Interviewer: The target is a bacterial Fe-S metabolism associated domain-containing protein, possibly just one domain of it, and the binder is a nanobody.

The target sequence is: MRKLPERLEEIIEDFNYCEGQEKLEYLLEFAESLPPLPNWLQGRQAEMDQVHECITPIFIYPEKKGDGFFFHFDIPQESPTVRGFGAVLQQAFDGATLAQLQAVPNEFYLKMGLQSVLSGQRLNGISAMLAHMKRLAADLSIQ

The starting design is: QVQLQESGGGLVQPGGSLRLSCAASGTTFRLLPMGWYRQAPGKERELVASIRPSGRTEYAESVEGRFTISRDNVKNTLYLQMNSLKPEDTAMYYCRDILGNSWGQGTQVTVSS

Structure prediction before any mutation:
């Protein structure tokens, strides 16, 4: 891992300022910020990529504008920690290039200390979400 | 749900200073990324300054060097120190919880000779 997106570095710094269960509180604040799907994508879940590694039904849709990528997430309200991490990913990689996405290890949540407040199952799901984003961005770059 | 109340606005001469305050309640203030926004008549609301839980700050180019955002996590208060005020700084100033998308009522700043 060589160069992190600036927004991701800011978010990592915030989480490292948080102590113990404050990390979970902050993650839940991110959950409140996850926007609904844009109108043009509503009702089109079949066109979104499902993160099958998770029991939670997580759907991701990529957009490319120039060299930058943007991601939309559809995650159930009853899964607030997953929604929180979805918001983190969305904000951290807002406008990120393919190279920037690929430079971030799927386990970057370790830099945030999330392993101290989330279960192994949740951490695996989080890692899978980033892996799906990278694949979606790579696929969209070929087109 | 956070509740936000701004104060400290007023009329000031060009070159003068004001300090805005925003009292927050209803959530854990120290964990909130907070911002000051402003809206002049007929214009869109724009970011003036923001501060993250880590203490990292960001400023609009038009105010950098003149304005300072800060927070007091004991008093649950966000501040904006505004120095070297210009007529162009005249606007309604709003405090915002950026992640929760909550806004205060606003405080008017008028810079006029």
């Amino acid at each position: 891992m060589r160069k992190l997106p600036e927004r991701l570095e800011e978010i990592i710094e915030d989480f490292n300022y948080c102590e113990g269960q404050e990390k979970l509180e902050y993650l839940l604040e991110f959950a409140e910020s996850l926007p609904p799907l844009p109108n043009w994508l509503q009702g089109r879940q079949a066109e979104m990529d499902q993160v099958h590694e998770c029991i939670t039904p997580i759907f991701i849709y990529p957009e490319k504008k120039g060299d930058g990528f943007f991601f939309h997430f559809d995650i159930p309200q009853e899964s607030p920690t997953v929604r929180g991490f979805g918001a983190v990913l969305q904000q951290a990689f807002d406008g990120a290039t393919l190279a920037q996405l690929q430079a971030v290890p799927n386990e970057f949540y370790l830099k945030m200390g999330l392993q101290s407040v989330l279960s192994g199952q949740r951490l695996n799901g989080i890692s899978a979400m980033l892996a799906h984003m990278k694949r979606l961005a790579a696929d969209l770059s070929i087109q | 749900q956070v509740q936000l109340q701004e104060s400290g606005g007023g009329l000031v001469q060009p070159g003068g200073s004001l300090r805005l305050s925003c009292a927050a309640s209803g959530t854990t203030f120290r964990l909130l990324p907070m911002g000051w926004y402003r809206q002049a008549p007929g214009k869109e609301r724009e970011l003036v300054a923001s501060i993250r839980p880590s203490g990292r700050t960001e400023y609009a180019e038009s105010v950098e060097g003149r304005f300072t955002i800060s927070r007091d996590n004991v008093k649950n208060t966000l501040y904006l120190q505004m120095n070297s005020l210009k007529p162009e700084d005249t606007a309604m100033y709003y405090c915002r919880d950026i992640l929760g998308n909550s806004w205060g009522q606003g405080t008017q700043v008028t810079v006029s000779s």

How does it sit?

Designer: It lies against a helical, largely acidic surface. In its CDR1 loop, R30 forms a salt bridge with target E22, while L31 rests on E22 and E25. From CDR2, R52, S54 and R56 meet target E10, E13 and D14. In CDR3, L99 lies against target Y26, E29, F30 and S33. Numbering is sequential along each chain, not by an antibody scheme. Every structure and outcome here is a computed prediction, with no laboratory measurement behind it.

Interviewer: Take R52H. The arginine pairs with target D14, hydrogen bonds to Y26 and lies against E10, close to the like-charged R7.

Designer: That design is a poorer predicted binder. H52 only grazes D14, and the nanobody's R56 takes over the salt bridge. Histidine is shorter and mostly neutral, so it probably cannot serve this acidic patch as arginine does.

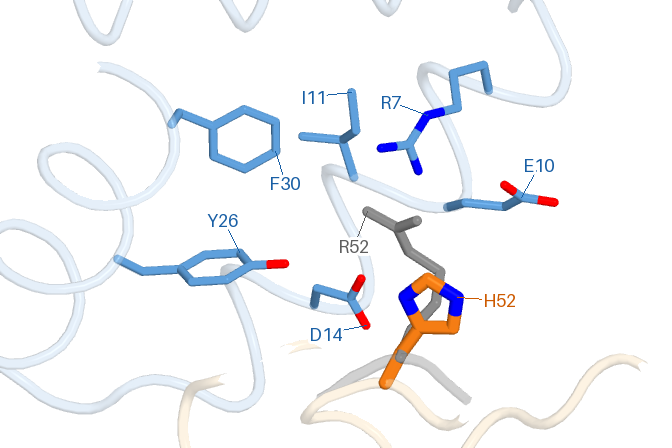
R52H near target E10, D14 and Y26, with the old side chain gray, the new one orange and target residues blue. Dashes in these pictures mark polar contacts in a single prediction; the text goes by what most predictions agree on, which may be fewer bonds.

Interviewer: What about T28N in CDR1, where threonine just brushes target E25?

Designer: It gives a better predicted binder and becomes the working design. N28 hydrogen bonds to E25, likely because its amide carries a donor farther out than threonine's hydroxyl.

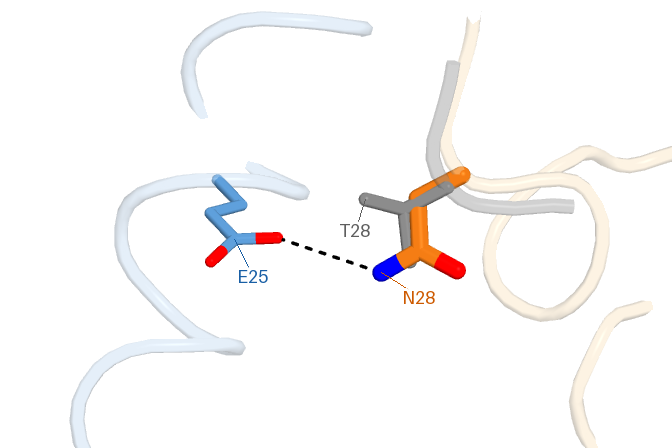
T28N beside target E25.

Interviewer: On that background comes S54R. The serine touches target E13 and hydrogen bonds to D14, including through backbone.

Designer: The result is a far poorer predicted binder, in a different pose. R54 lies against target Y17, C18 and Y26 and pairs with E29. Positive charge might seem suited to this surface, but such a long side chain apparently cannot fit the serine's place.

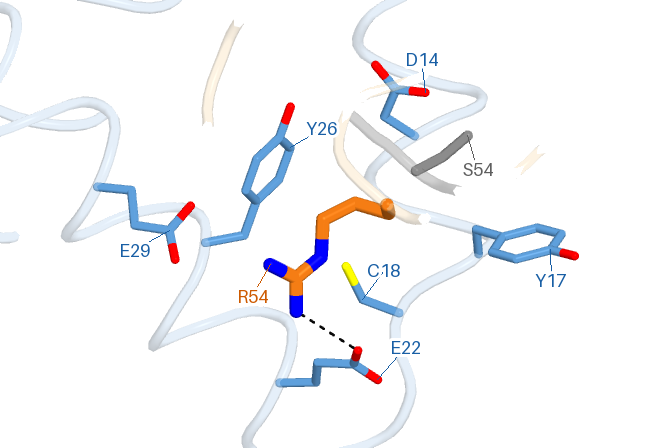
S54R with target D14, Y17, C18, Y26 and E29, the old binder superimposed on the new pose.

Interviewer: And R56Y? In the working design, this CDR2 arginine forms salt bridges with target E6, E10 and E13.

Designer: This is a much poorer predicted binder. Y56 still leans on E10, but the salt bridges vanish. A neutral ring offers contact without countering the clustered negative charge, which probably explains the loss.

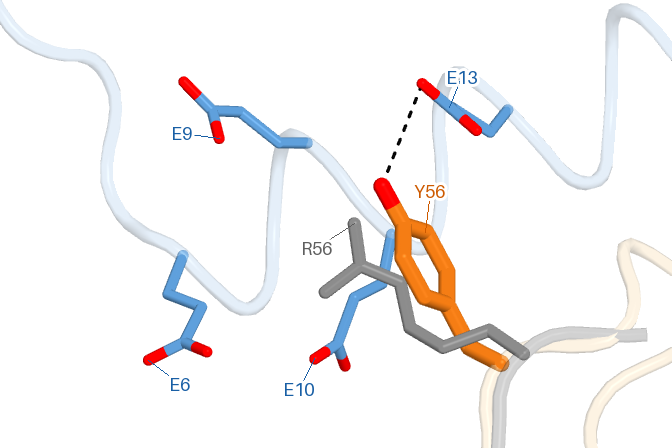
R56Y among target E6, E9, E10 and E13.

Interviewer: N101G changes a CDR3 residue with no consistent target contact.

Designer: The design is a comparable predicted binder. Glycine makes no lasting contact either, and N101 stays.

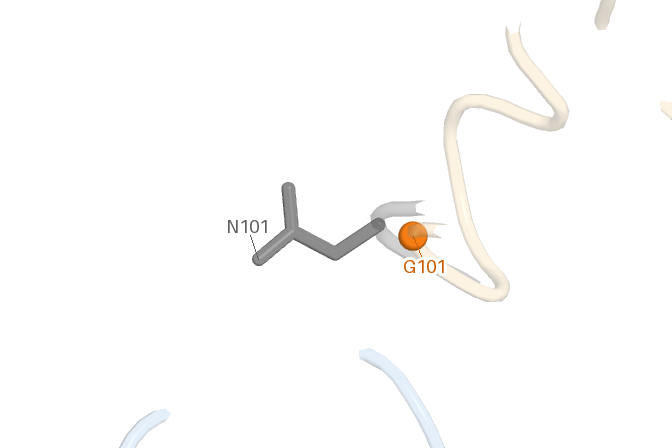
N101G, with no target residue near enough to show.

Interviewer: How does S54T fare, at the serine that bonds to target D14 and touches E13?

Designer: It makes a poorer predicted binder. T54 keeps the E13 contact but loses the hydrogen bonds to D14, and the nanobody's L31 trades target E25 for Y17. Threonine has a hydroxyl too, so its extra methyl may be spoiling a close fit.

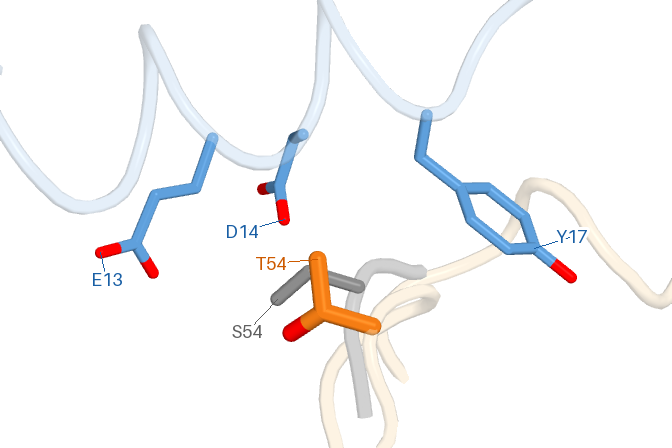
S54T beside target E13, D14 and Y17.

Interviewer: Consider R30M in CDR1. The arginine pairs with target E22, and both rests on and hydrogen bonds to Y17.

Designer: A far poorer predicted binder results, with no reliable placement on the target, so I cannot describe new contacts. Methionine is long but lacks the charge and hydrogen bond donors, which suggests arginine's polar tip helps anchor the loop.

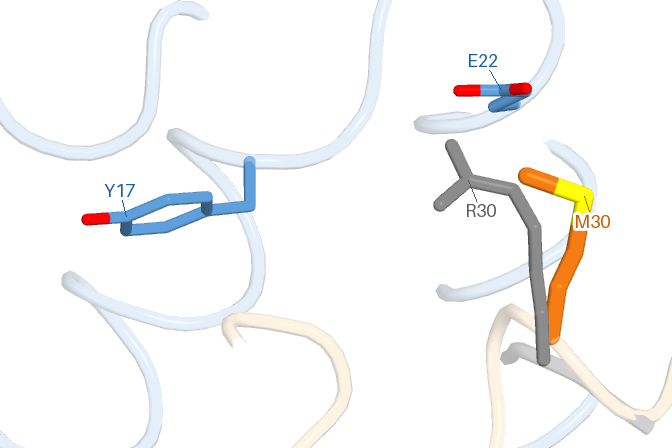
R30M with target Y17 and E22.

Interviewer: What happens with R52N? Here the arginine lies against target E10 and D14, with a salt bridge to D14.

Designer: It is a much poorer predicted binder. N52 touches and hydrogen bonds to D14, but the nanobody loses S54's backbone bond to that aspartate and P33's contact with target Y26. A short, neutral amide seems no substitute for arginine's reach and charge.

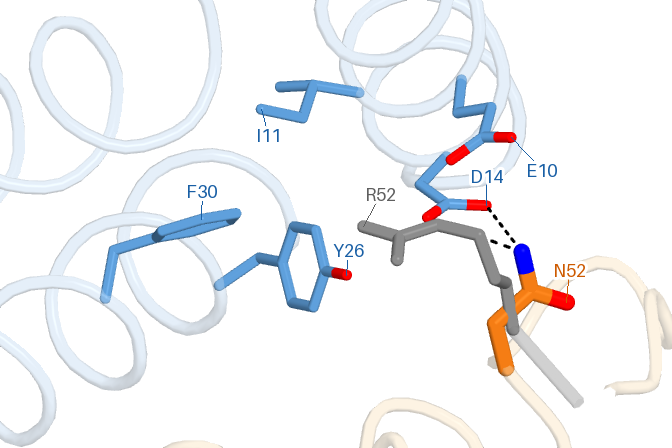
R52N near target E10, D14 and Y26.

Interviewer: Now R52H with N28 present, replacing the same arginine contacts with target E10 and D14.

Designer: Against this working design, it is a far poorer predicted binder. H52 hardly reaches D14, and R56 again pairs with it instead. The nanobody's P53 also leaves D14, and R30 no longer rests on target Y17. The borrowed salt bridge apparently does not compensate.

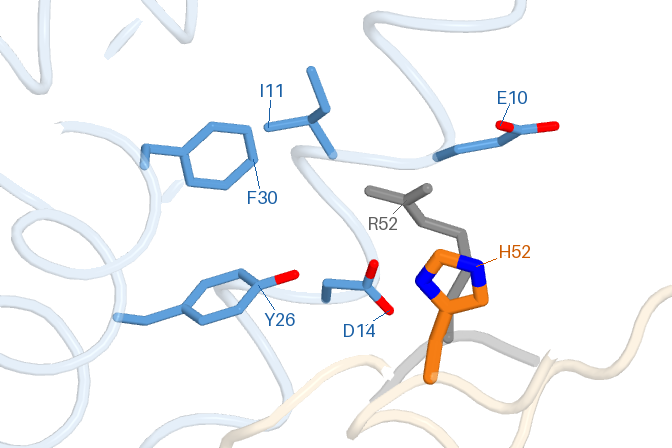
R52H on the N28 background, near target E10, D14 and Y26.

Interviewer: And R52Y, putting tyrosine where arginine meets target E10 and D14?

Designer: That too is a far poorer predicted binder. Y52 only skims target D14 and Y26. The nanobody's R56 switches from E13 to D14 and nears the positive R7, while S54 loses its backbone bond. Every replacement here gives up a full positive charge and disturbs neighbors, so arginine probably helps organize CDR2.

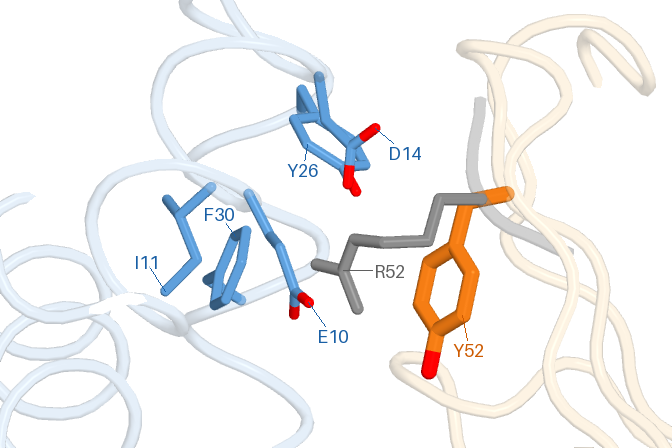
R52Y near target E10, D14 and Y26.

Interviewer: E58D shortens a CDR2 glutamate that pairs with target R7 and sits near the like-charged E10.

Designer: The design is a poorer predicted binder. D58 loses the salt bridge yet remains close to E10. Being one carbon shorter, it presumably keeps the repulsion without reaching its partner.

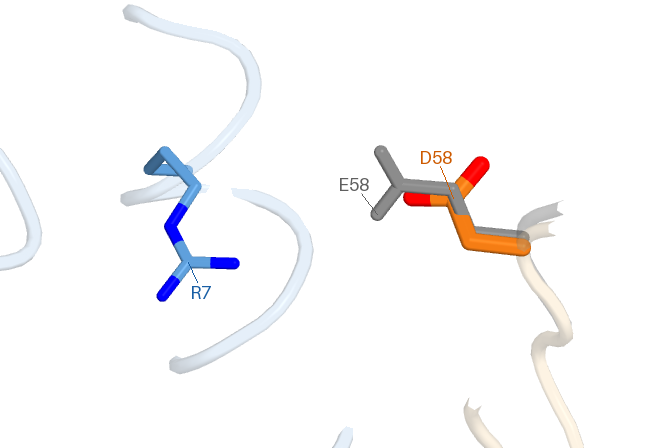
E58D beside target R7.

Interviewer: What of L99G, at the CDR3 leucine lying across target Y26, E29, F30 and S33?

Designer: It yields a much poorer predicted binder, and no dependable pose emerges. Glycine removes the hydrophobic side chain covering that partly aromatic patch and may also loosen the loop. Either could contribute.

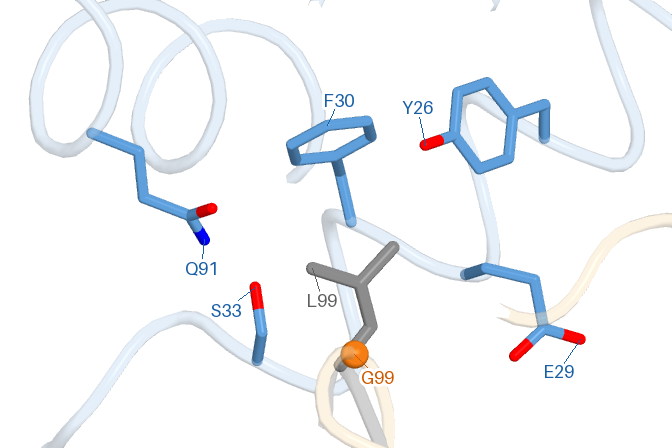
L99G with target Y26, E29, F30 and S33, the variant superimposed on the earlier design's pose.

Interviewer: N28R replaces the asparagine that hydrogen bonds to target E25.

Designer: As a predicted binder, it is about level with the working design. R28 forms a salt bridge with target E29 instead, while the nanobody's L31 loses contact with E25. The gain and losses may cancel, and N28 is kept.

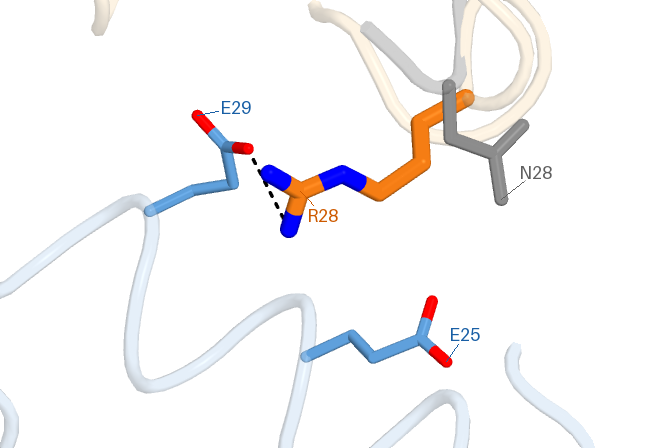
N28R with target E25 and E29.

Interviewer: How about P33W in CDR1, where proline rests on target Y26?

Designer: This is a better predicted binder, so the working design now carries T28N+P33W. W33 only lightly touches target Y26 and Q91, which hardly explains the gain. The nanobody's R52 adds a salt bridge to target E10, so the benefit may be indirect, through a small adjustment of the loops.

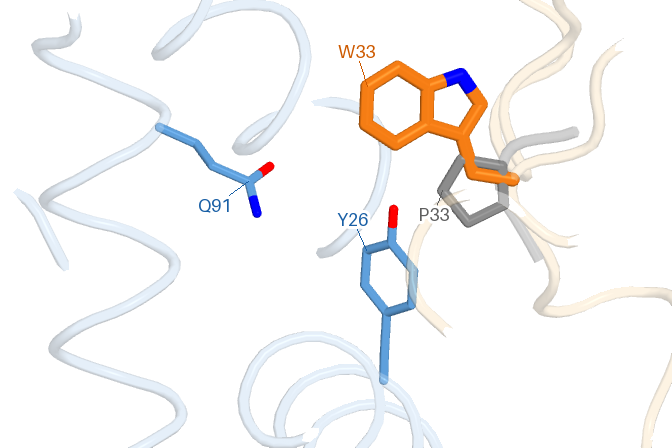
P33W with target Y26 and Q91.

Interviewer: With W33 in place, what does N101G do? The asparagine still has no stable contact with the target.

Designer: It is neither a better nor a poorer predicted binder. G101 likewise finds no steady partner, so this position appears peripheral. The mutation is not retained.

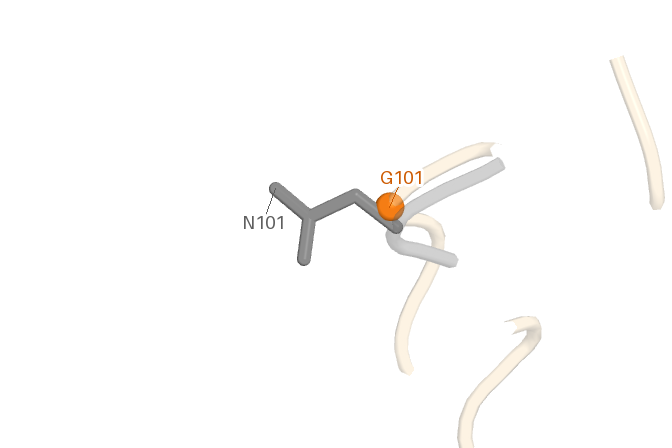
N101G on the W33 background, with no target residue close enough to draw.

Interviewer: S54F puts a ring in place of the serine that touches target E13 and hydrogen bonds to D14.

Designer: The outcome is a far poorer predicted binder. F54 lies against target D14 and Y17, but the bonds to D14 disappear, as does the one from the nanobody's R30 to Y17. Arginine, threonine and phenylalanine are all larger than serine and all lose the D14 bonds, suggesting a tight polar site.

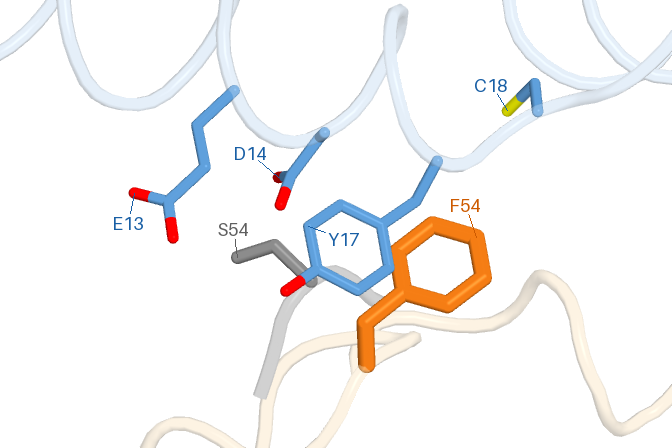
S54F among target E13, D14, Y17 and C18.

Interviewer: And N28H? In the current working design, the asparagine only brushes target E22 and E25.

Designer: It is an essentially equivalent predicted binder. H28 hydrogen bonds to E25 without a clear advantage, so N28 remains. The position seems to accept several polar side chains that can reach a nearby glutamate.

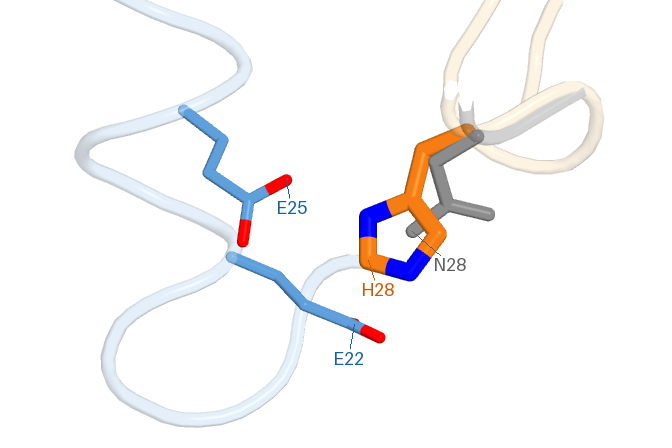
N28H beside target E22 and E25.

Interviewer: Which design is best overall?

Designer: T28N+P33W, a far better predicted binder than the start, with a confidently modelled interface.

Its sequence is: QVQLQESGGGLVQPGGSLRLSCAASGTNFRLLWMGWYRQAPGKERELVASIRPSGRTEYAESVEGRFTISRDNVKNTLYLQMNSLKPEDTAMYYCRDILGNSWGQGTQVTVSS

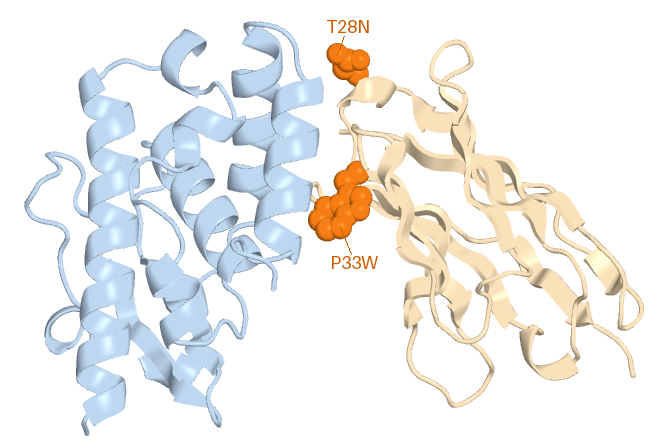
The whole final complex, target pale blue and nanobody pale orange, with the side chains changed by T28N+P33W as orange spheres.

Interviewer: What does this target want from a binder?

Designer: The predictions favor long, positive side chains facing its acidic residues: R30 at target E22 and Y17, R52 at E10 and D14, and R56 at E10 and E13. Between them, they favor a small serine at binder position 54, hydrogen bonding to target D14. The nanobody's E58 supplies an acid long enough to reach target R7, and L99 gives hydrophobic cover to target Y26 and F30. Tryptophan is preferred to proline at binder position 33, while 28 takes asparagine, histidine or arginine about equally and 101 seems to matter little. The changes to avoid are neutralizing R30, R52 or R56, enlarging S54, shortening E58 and stripping away L99's side chain.